Biochemist: The target is an acyl dehydratase from Hoeflea: MKIELSATWTPSQQEFDLFARISGDDNPIHVDPDFSARTAFGRTVSHGMLIYTKLWGLLIASHPEIRQMGQTMMFPNPCYTGEPVELTVSGECPGTLSVRAARTADGAELLVGETEVA

The starting minibinder is: MKIKVKSVKFYEASSKDYPLKIKEDRDVPLFEVELDNGEIIVIPGLRLLDDGSIALPRPDSDYFDFDEDYEKYYEVVTKEEAIEIIEERLK

The predicted pose of the binder on its target:
Amino acid sequence: MKIELSATWTPSQQEFDLFARISGDDNPIHVDPDFSARTAFGRTVSHGMLIYTKLWGLLIASHPEIRQMGQTMMFPNPCYTGEPVELTVSGECPGTLSVRAARTADGAELLVGETEVA
Amino acid sequence: MKIKVKSVKFYEASSKDYPLKIKEDRDVPLFEVELDNGEIIVIPGLRLLDDGSIALPRPDSDYFDFDEDYEKYYEVVTKEEAIEIIEERLK
């Protein structure tokens, strides 16, 4: 089965905070603006896996029976609130899907990876 | 925003290549959280170990990499215990 999906997502701090609670990863760089202001980023950044969650949610909305078998991914650039992101999922199931998240304003890749699906 | 957890699902990796000694950055997302608005959240970082146990990231961990110090940042549990821990965390 051939898969070609895309969507736009605008990250919010509420999403960062919710993901931190659910995942248990409450590193202050994701959830504490005062702490993050003192880092090289200057503001809170998304968890990498929140970005992946949006890609997976896009896939499962259309194909709810697909199962994850494994993934590899990189997070080349930080994901900031309020900056729209283009999400893309393409490939074959069963097989390997390419997953990508890129900031719409400048094309900076926020997530690049692959997910194995059955 | 007020969102309620609807369900938590555990996916088991299946493959004849399994079980791998996981040194590589391959996450098998073993837990999906479905919210009552229909959104799916994938809980990261679980690893399947050689003996069939699960390395589950500790909730207060600053460290997500799976390396030689992994027990400092991961709790090693059974699959059933991992599900119970995640469900309790989400209450």

Structural biologist: Every structure and outcome here is computed rather than measured.

Biochemist: What happens to binding with P29I/E32D in the binder?

Structural biologist: Predicted binding stays put, so the template stands. I29 loses proline's packing on target Q68 and Q71, while the shorter D32 keeps the hydrogen bond to target W56 and adds one to Q68. These may offset each other.

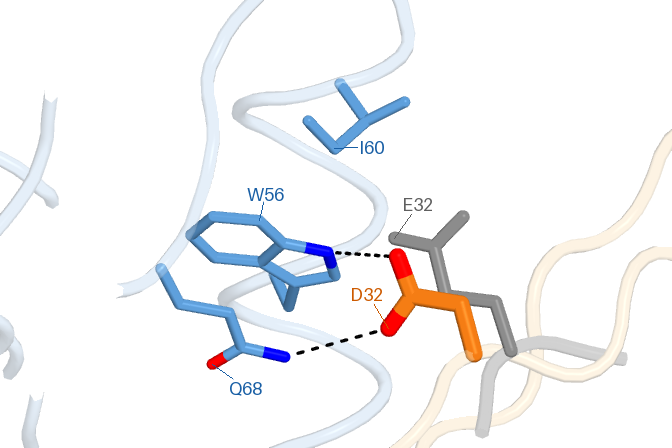
E32D beside target W56, I60 and Q68, with old side chains gray, new ones orange and target residues blue. These views use one predicted model apiece and draw its polar contacts as dashes; the text follows the consensus of the predictions, so the two can differ.

Biochemist: Does binding get worse or better with E32D/R89G?

Structural biologist: Worse, most likely, with no reliable placement. Helical R89 packs on target I22 and hydrogen-bonds to the S23 backbone. Glycine has no side chain to offer, and since D32 was just tolerated, R89G is the likelier cause.

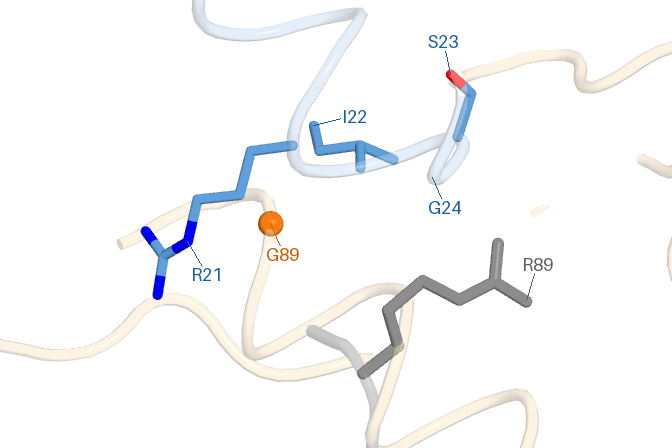
R89G overlaid on the earlier pose, near target R21 to G24.

Biochemist: If we make S14K, do we lose affinity?

Structural biologist: No, we are predicted to gain it, and this becomes the template. S14, in the first strand, had no lasting contact. The binder shifts, and K14 pairs backbone to backbone with target strand residues M69 and Q71. Why lysine encourages this is unclear.

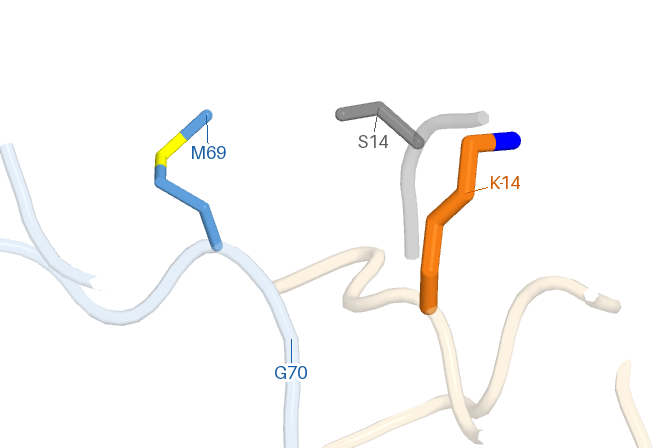
S14K near target M69 and G70, with the old binder overlaid on the new pose.

Biochemist: True or false: A13V/P57R would outbind the template.

Structural biologist: True, as modelled, and both replacements carry forward. Alanine only grazed the target strand, whereas valine, well suited to strands, packs on Q68, M69 and Q71. R57 forms a salt bridge with target loop residue D25. Either could explain the gain.

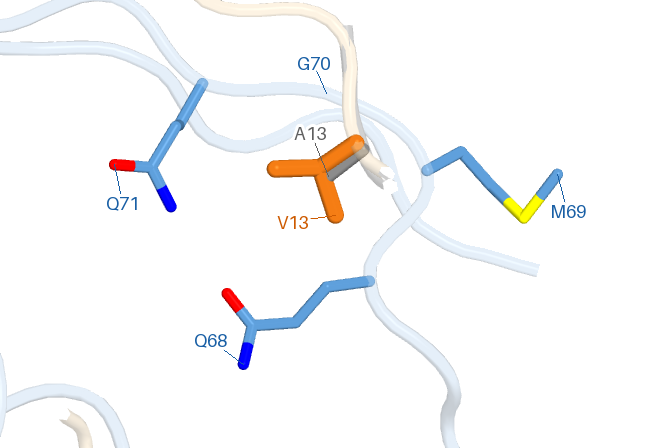
A13V beside target Q68 to Q71.

Biochemist: Could I43T weaken the interaction?

Structural biologist: Yes, it likely weakens it greatly. I43, in the third strand, packs on target I22 and S23; the smaller, polar threonine keeps only S23, and neighboring contacts slip too. This helical patch seems to need a bulky hydrophobic partner.

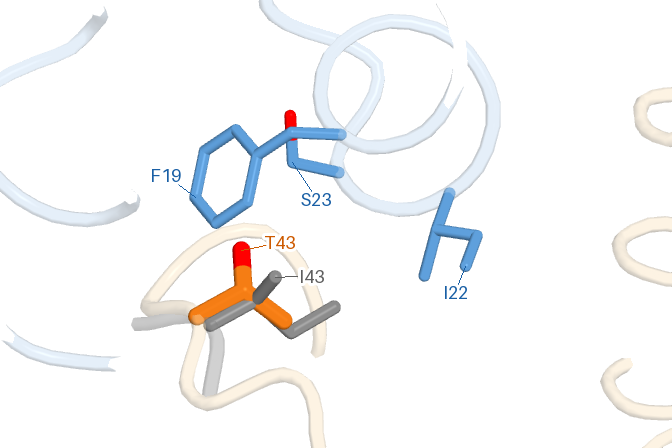
I43T beside target F19, I22 and S23.

Biochemist: What does R89H/L90I do to binding?

Structural biologist: Predicted binding falls sharply, leaving no trustworthy pose. In the template, both residues pack on target R21 and I22, and R89 hydrogen-bonds to the backbone there. Histidine may lack the reach, and isoleucine branches differently from leucine.

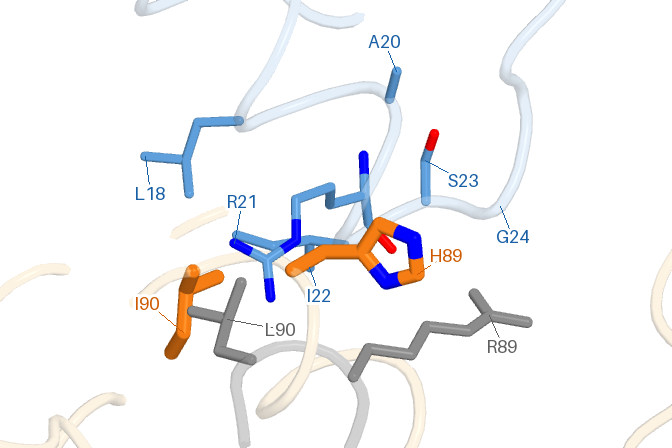
R89H/L90I overlaid on the earlier pose, near target L18, R21, I22 and S23.

Biochemist: Is binding worse or better with I41Q/R57K/R58L/R89M?

Structural biologist: Much worse, most likely, and the placement is uncertain. Glutamine puts a polar group where I41 packs on target F19, I22 and T53, and methionine lacks arginine's hydrogen-bonding tip. No single replacement can be blamed.

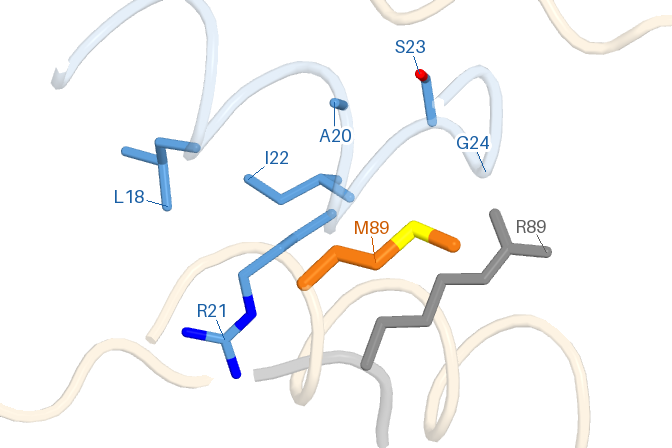
R89M overlaid on the earlier pose, near target R21, I22 and S23.

Biochemist: Do we lose affinity with Y11R/I40D/V42I/L90V?

Structural biologist: Yes, predicted affinity falls steeply, with no dependable pose. Y11 had packed on target R67, V42 on Y52, T53 and W56, and L90 on R21 and I22. All change shape, and D40 adds charge to a strand, so the cause is unresolved.

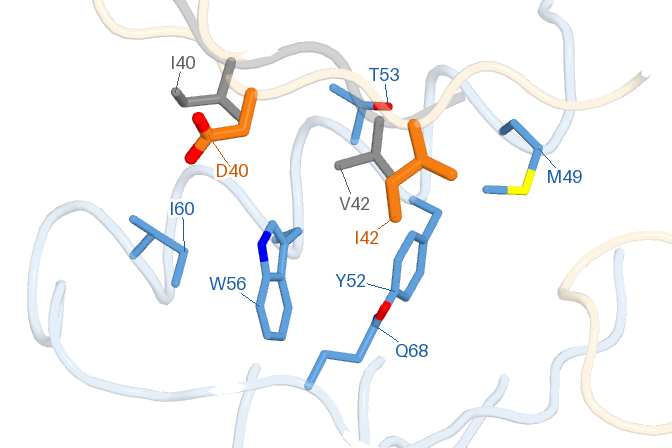
V42I and I40D near target Y52, T53 and W56.

Biochemist: True or false: Y11R alone would outperform the template.

Structural biologist: False, it is predicted to underperform badly and finds no convincing pose. Replacing the ring that packs on target R67 puts like charges close together, though that may not be the cause.

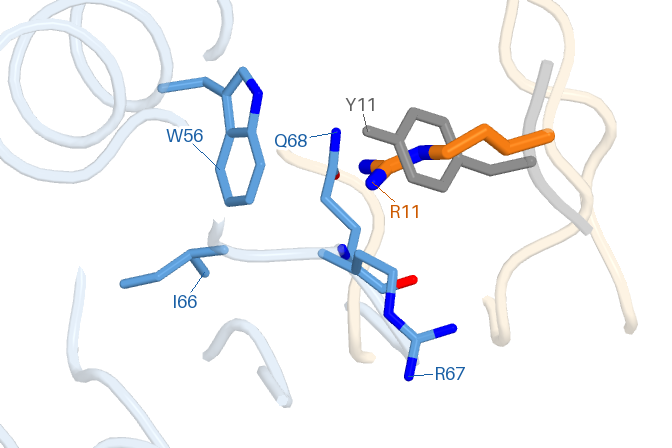
Y11R overlaid on the earlier pose, near target W56, R67 and Q68.

Biochemist: Could S15N/I43P/P59F/Y63S weaken binding?

Structural biologist: Yes, likely by a lot. S63 loses tyrosine's packing on target N27, and binder K16 loses its backbone bond to target Q71. P43 still touches target I22 and S23, but proline lacks a backbone NH and may distort its strand.

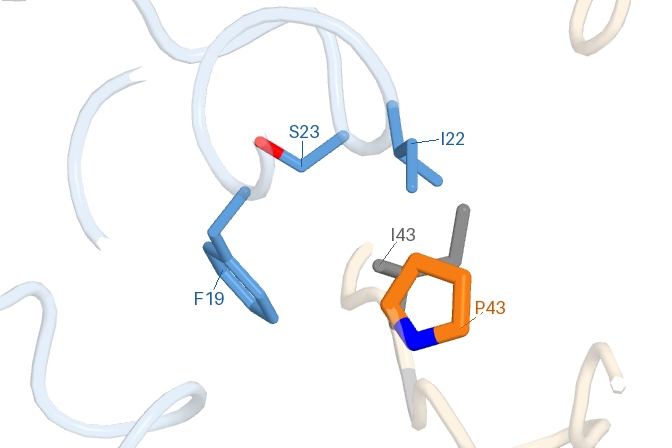
I43P beside target F19, I22 and S23.

Biochemist: Suppose we introduce Y18F/L35N. What happens?

Structural biologist: Modelled binding decreases greatly, with no credible placement. Y18 only brushes target T72 to M74, and L35 only brushes target L18 and I22, so contacts explain little. A polar asparagine in the second strand might unsettle the fold.

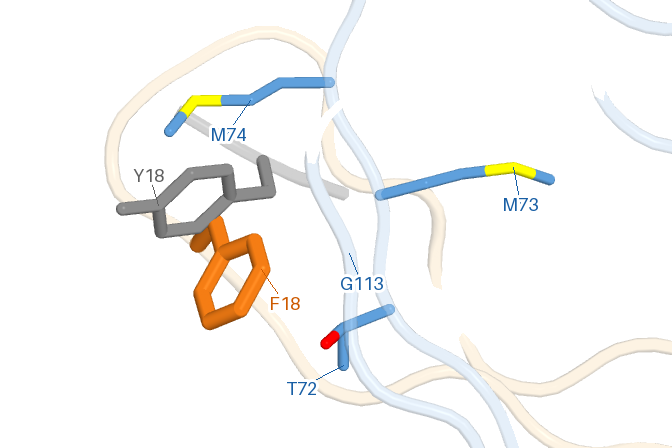
Y18F near target T72, M73 and M74.

Biochemist: Worse or better binding with K14P/P59K?

Structural biologist: Far worse, most likely. P14 keeps the backbone bond to target Q71 but loses that to M69, as expected for a residue that cannot donate one. K59 also loosens the packing on target G24.

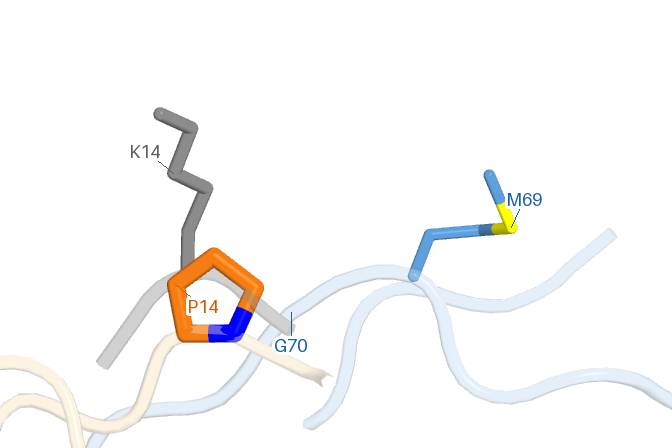
K14P beside target M69 and G70.

Biochemist: If we make V42Y, does affinity drop?

Structural biologist: Yes, heavily in the prediction. Tyrosine keeps the backbone bond to target T53 and adds a hydrogen bond to W56, but loses Y52. Binder K14 and K16 also lose backbone bonds to the target strand, suggesting the large ring pushes the binder out of place.

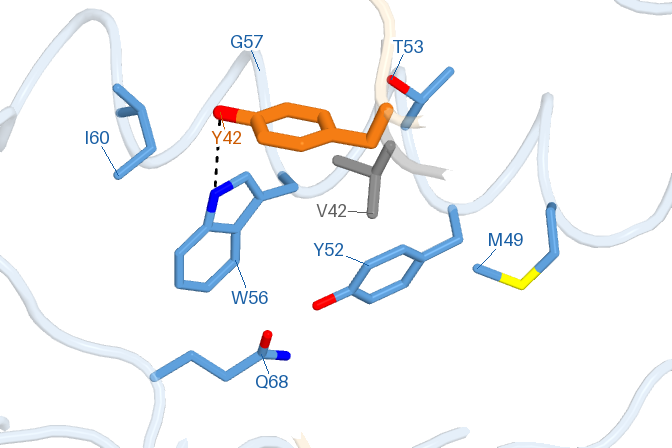
V42Y among target M49, Y52, T53 and W56.

Biochemist: True or false: Y11R/D17G would beat the template.

Structural biologist: True, by prediction, and it becomes the template. R11 leaves target R67 to pack on W56 and Q68, hydrogen-bonding to the latter, while binder S15 gains a hydrogen bond to target Q71. Y11R alone fared badly, so D17G makes the difference here despite having no lasting contact. Glycine may let the loop relax.

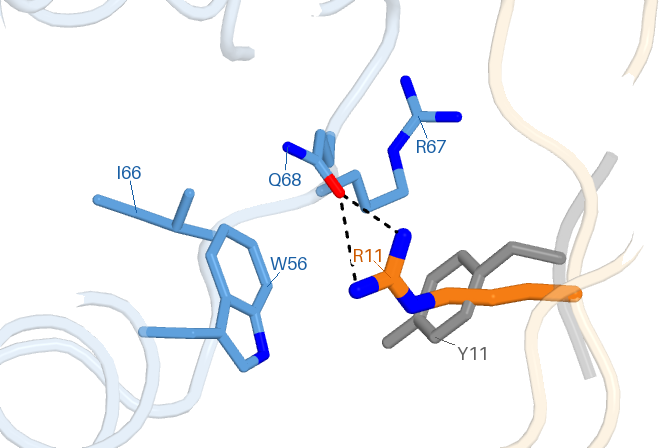
Y11R beside target W56, R67 and Q68.

Biochemist: Could E12R/I41V/P59D/L90F weaken the interaction?

Structural biologist: Yes, probably severely. F90 loses leucine's packing on target R21, and binder D60 loses its backbone bond to target D26, perhaps because D59 brings another acid near it. V41 still packs on target F19, and R12 hardly makes contact.

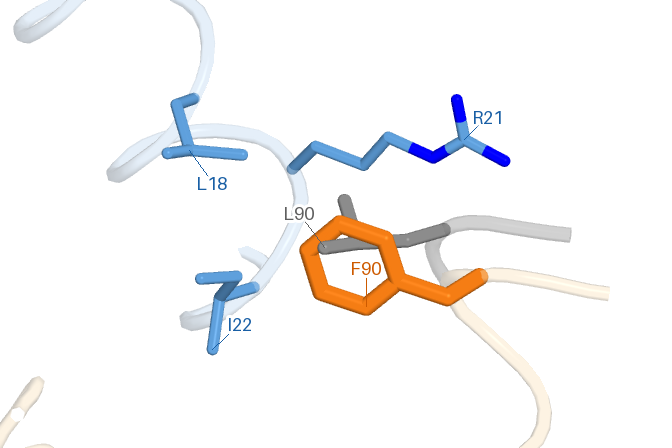
L90F beside target L18, R21 and I22.

Biochemist: What happens to binding with V13A/L90I?

Structural biologist: Predicted binding decreases steeply. A13 keeps target Q68 but loses G70 and Q71, and binder R11 loses its contacts too. I90 keeps target I22 but loses L18 and R21. Thinner packing at both sites plausibly contributes.

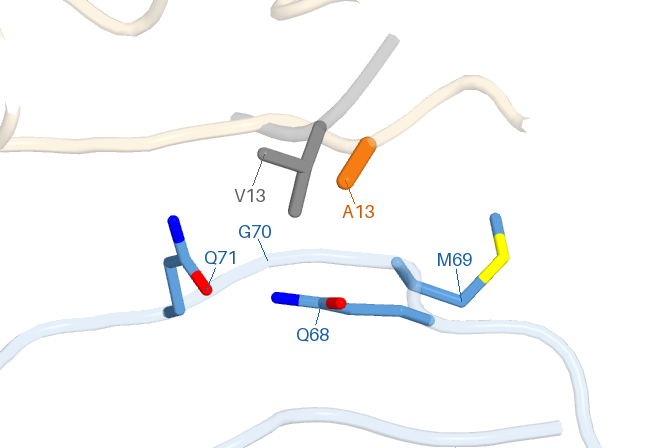
V13A beside target Q68 to Q71.

Biochemist: Does K14T/P59T/Y63N/R89V make binding worse or better?

Structural biologist: Much worse, most likely, with no reliable pose. Valine cannot reproduce the side-chain hydrogen bonding of R89 to the target backbone at I22 and S23. That fits the other R89 mutants, though three more replacements cloud it.

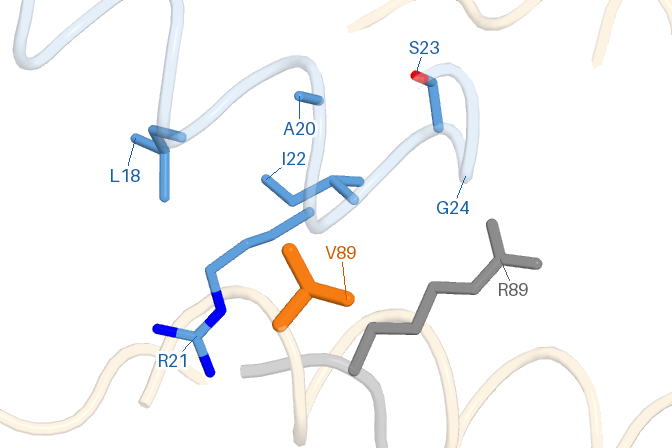
R89V overlaid on the earlier pose, near target R21, I22 and S23.

Biochemist: Would F64Y/D67S cost us affinity?

Structural biologist: No, predicted affinity is kept, and the template stays. Neither loop position has a lasting target contact before or after, which probably explains the tolerance.

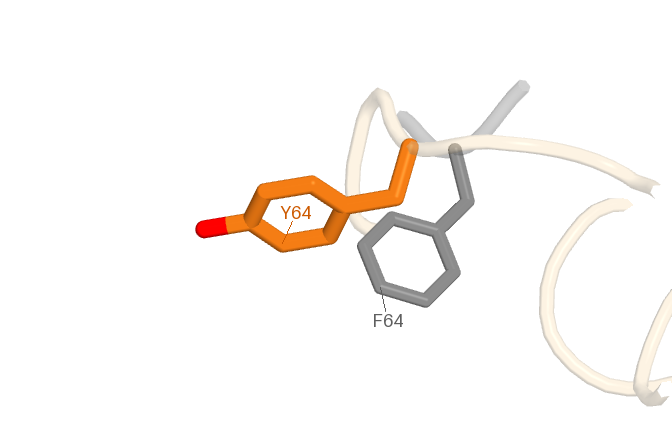
F64Y, with no target residue close enough to draw.

Biochemist: True or false: Y18F/E39D/P44G/R57P would outbind the template.

Structural biologist: True, as computed, and all four are kept. F18 packs on the hydrophobic target residues M49, M73 and F75, as tyrosine does in the template. The shorter D39 no longer sits near the like charge of target E15, while G44 loosens contact with M49. P57 gives up the salt bridge to target D25 but packs on G24 and D25, so that bridge looks dispensable. Credit cannot be divided.

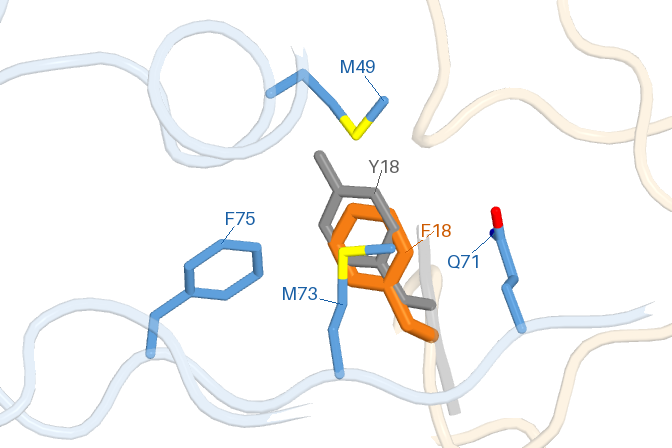
Y18F beside target M49, Q71, M73 and F75.

Biochemist: Which design is best overall?

Structural biologist: That one, predicted to bind far better than the start: MKIKVKSVKFREVKSKGFPLKIKEDRDVPLFEVELDNGDIIVIGGLRLLDDGSIALPRPDSDYFDFDEDYEKYYEVVTKEEAIEIIEERLK

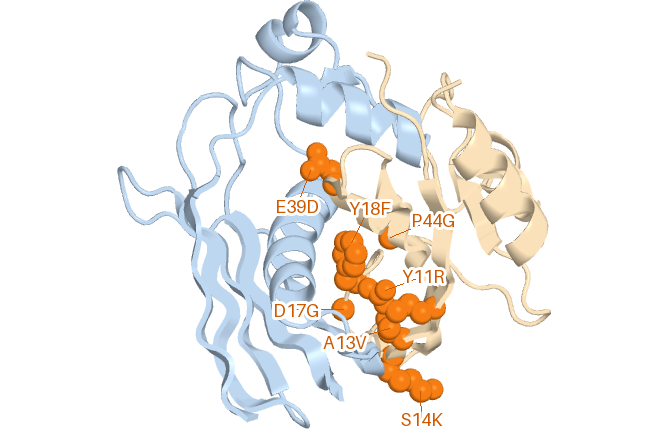
The final complex, target pale blue and binder pale orange, with side chains that differ from the start as orange spheres.

Biochemist: What does this target want from a binder?

Structural biologist: The predictions favor backbone pairing with target M69 and Q71 through binder K14 and K16, with valine packing at 13 and an aromatic ring at 18. Arginine at 11 suits target W56 and Q68, but was favored only alongside glycine at 17.

Against the target helices, they favor hydrophobic I41, I43 and L90 around target I22, a compact V42 near target W56, and R89 for hydrogen bonds to the target backbone.

They disfavor a bulky ring at 42 and a smaller polar residue at 43. Mutants with proline at 14 or 43, or any replacement at 89 or 90, also fared worse, though always in combination with other changes.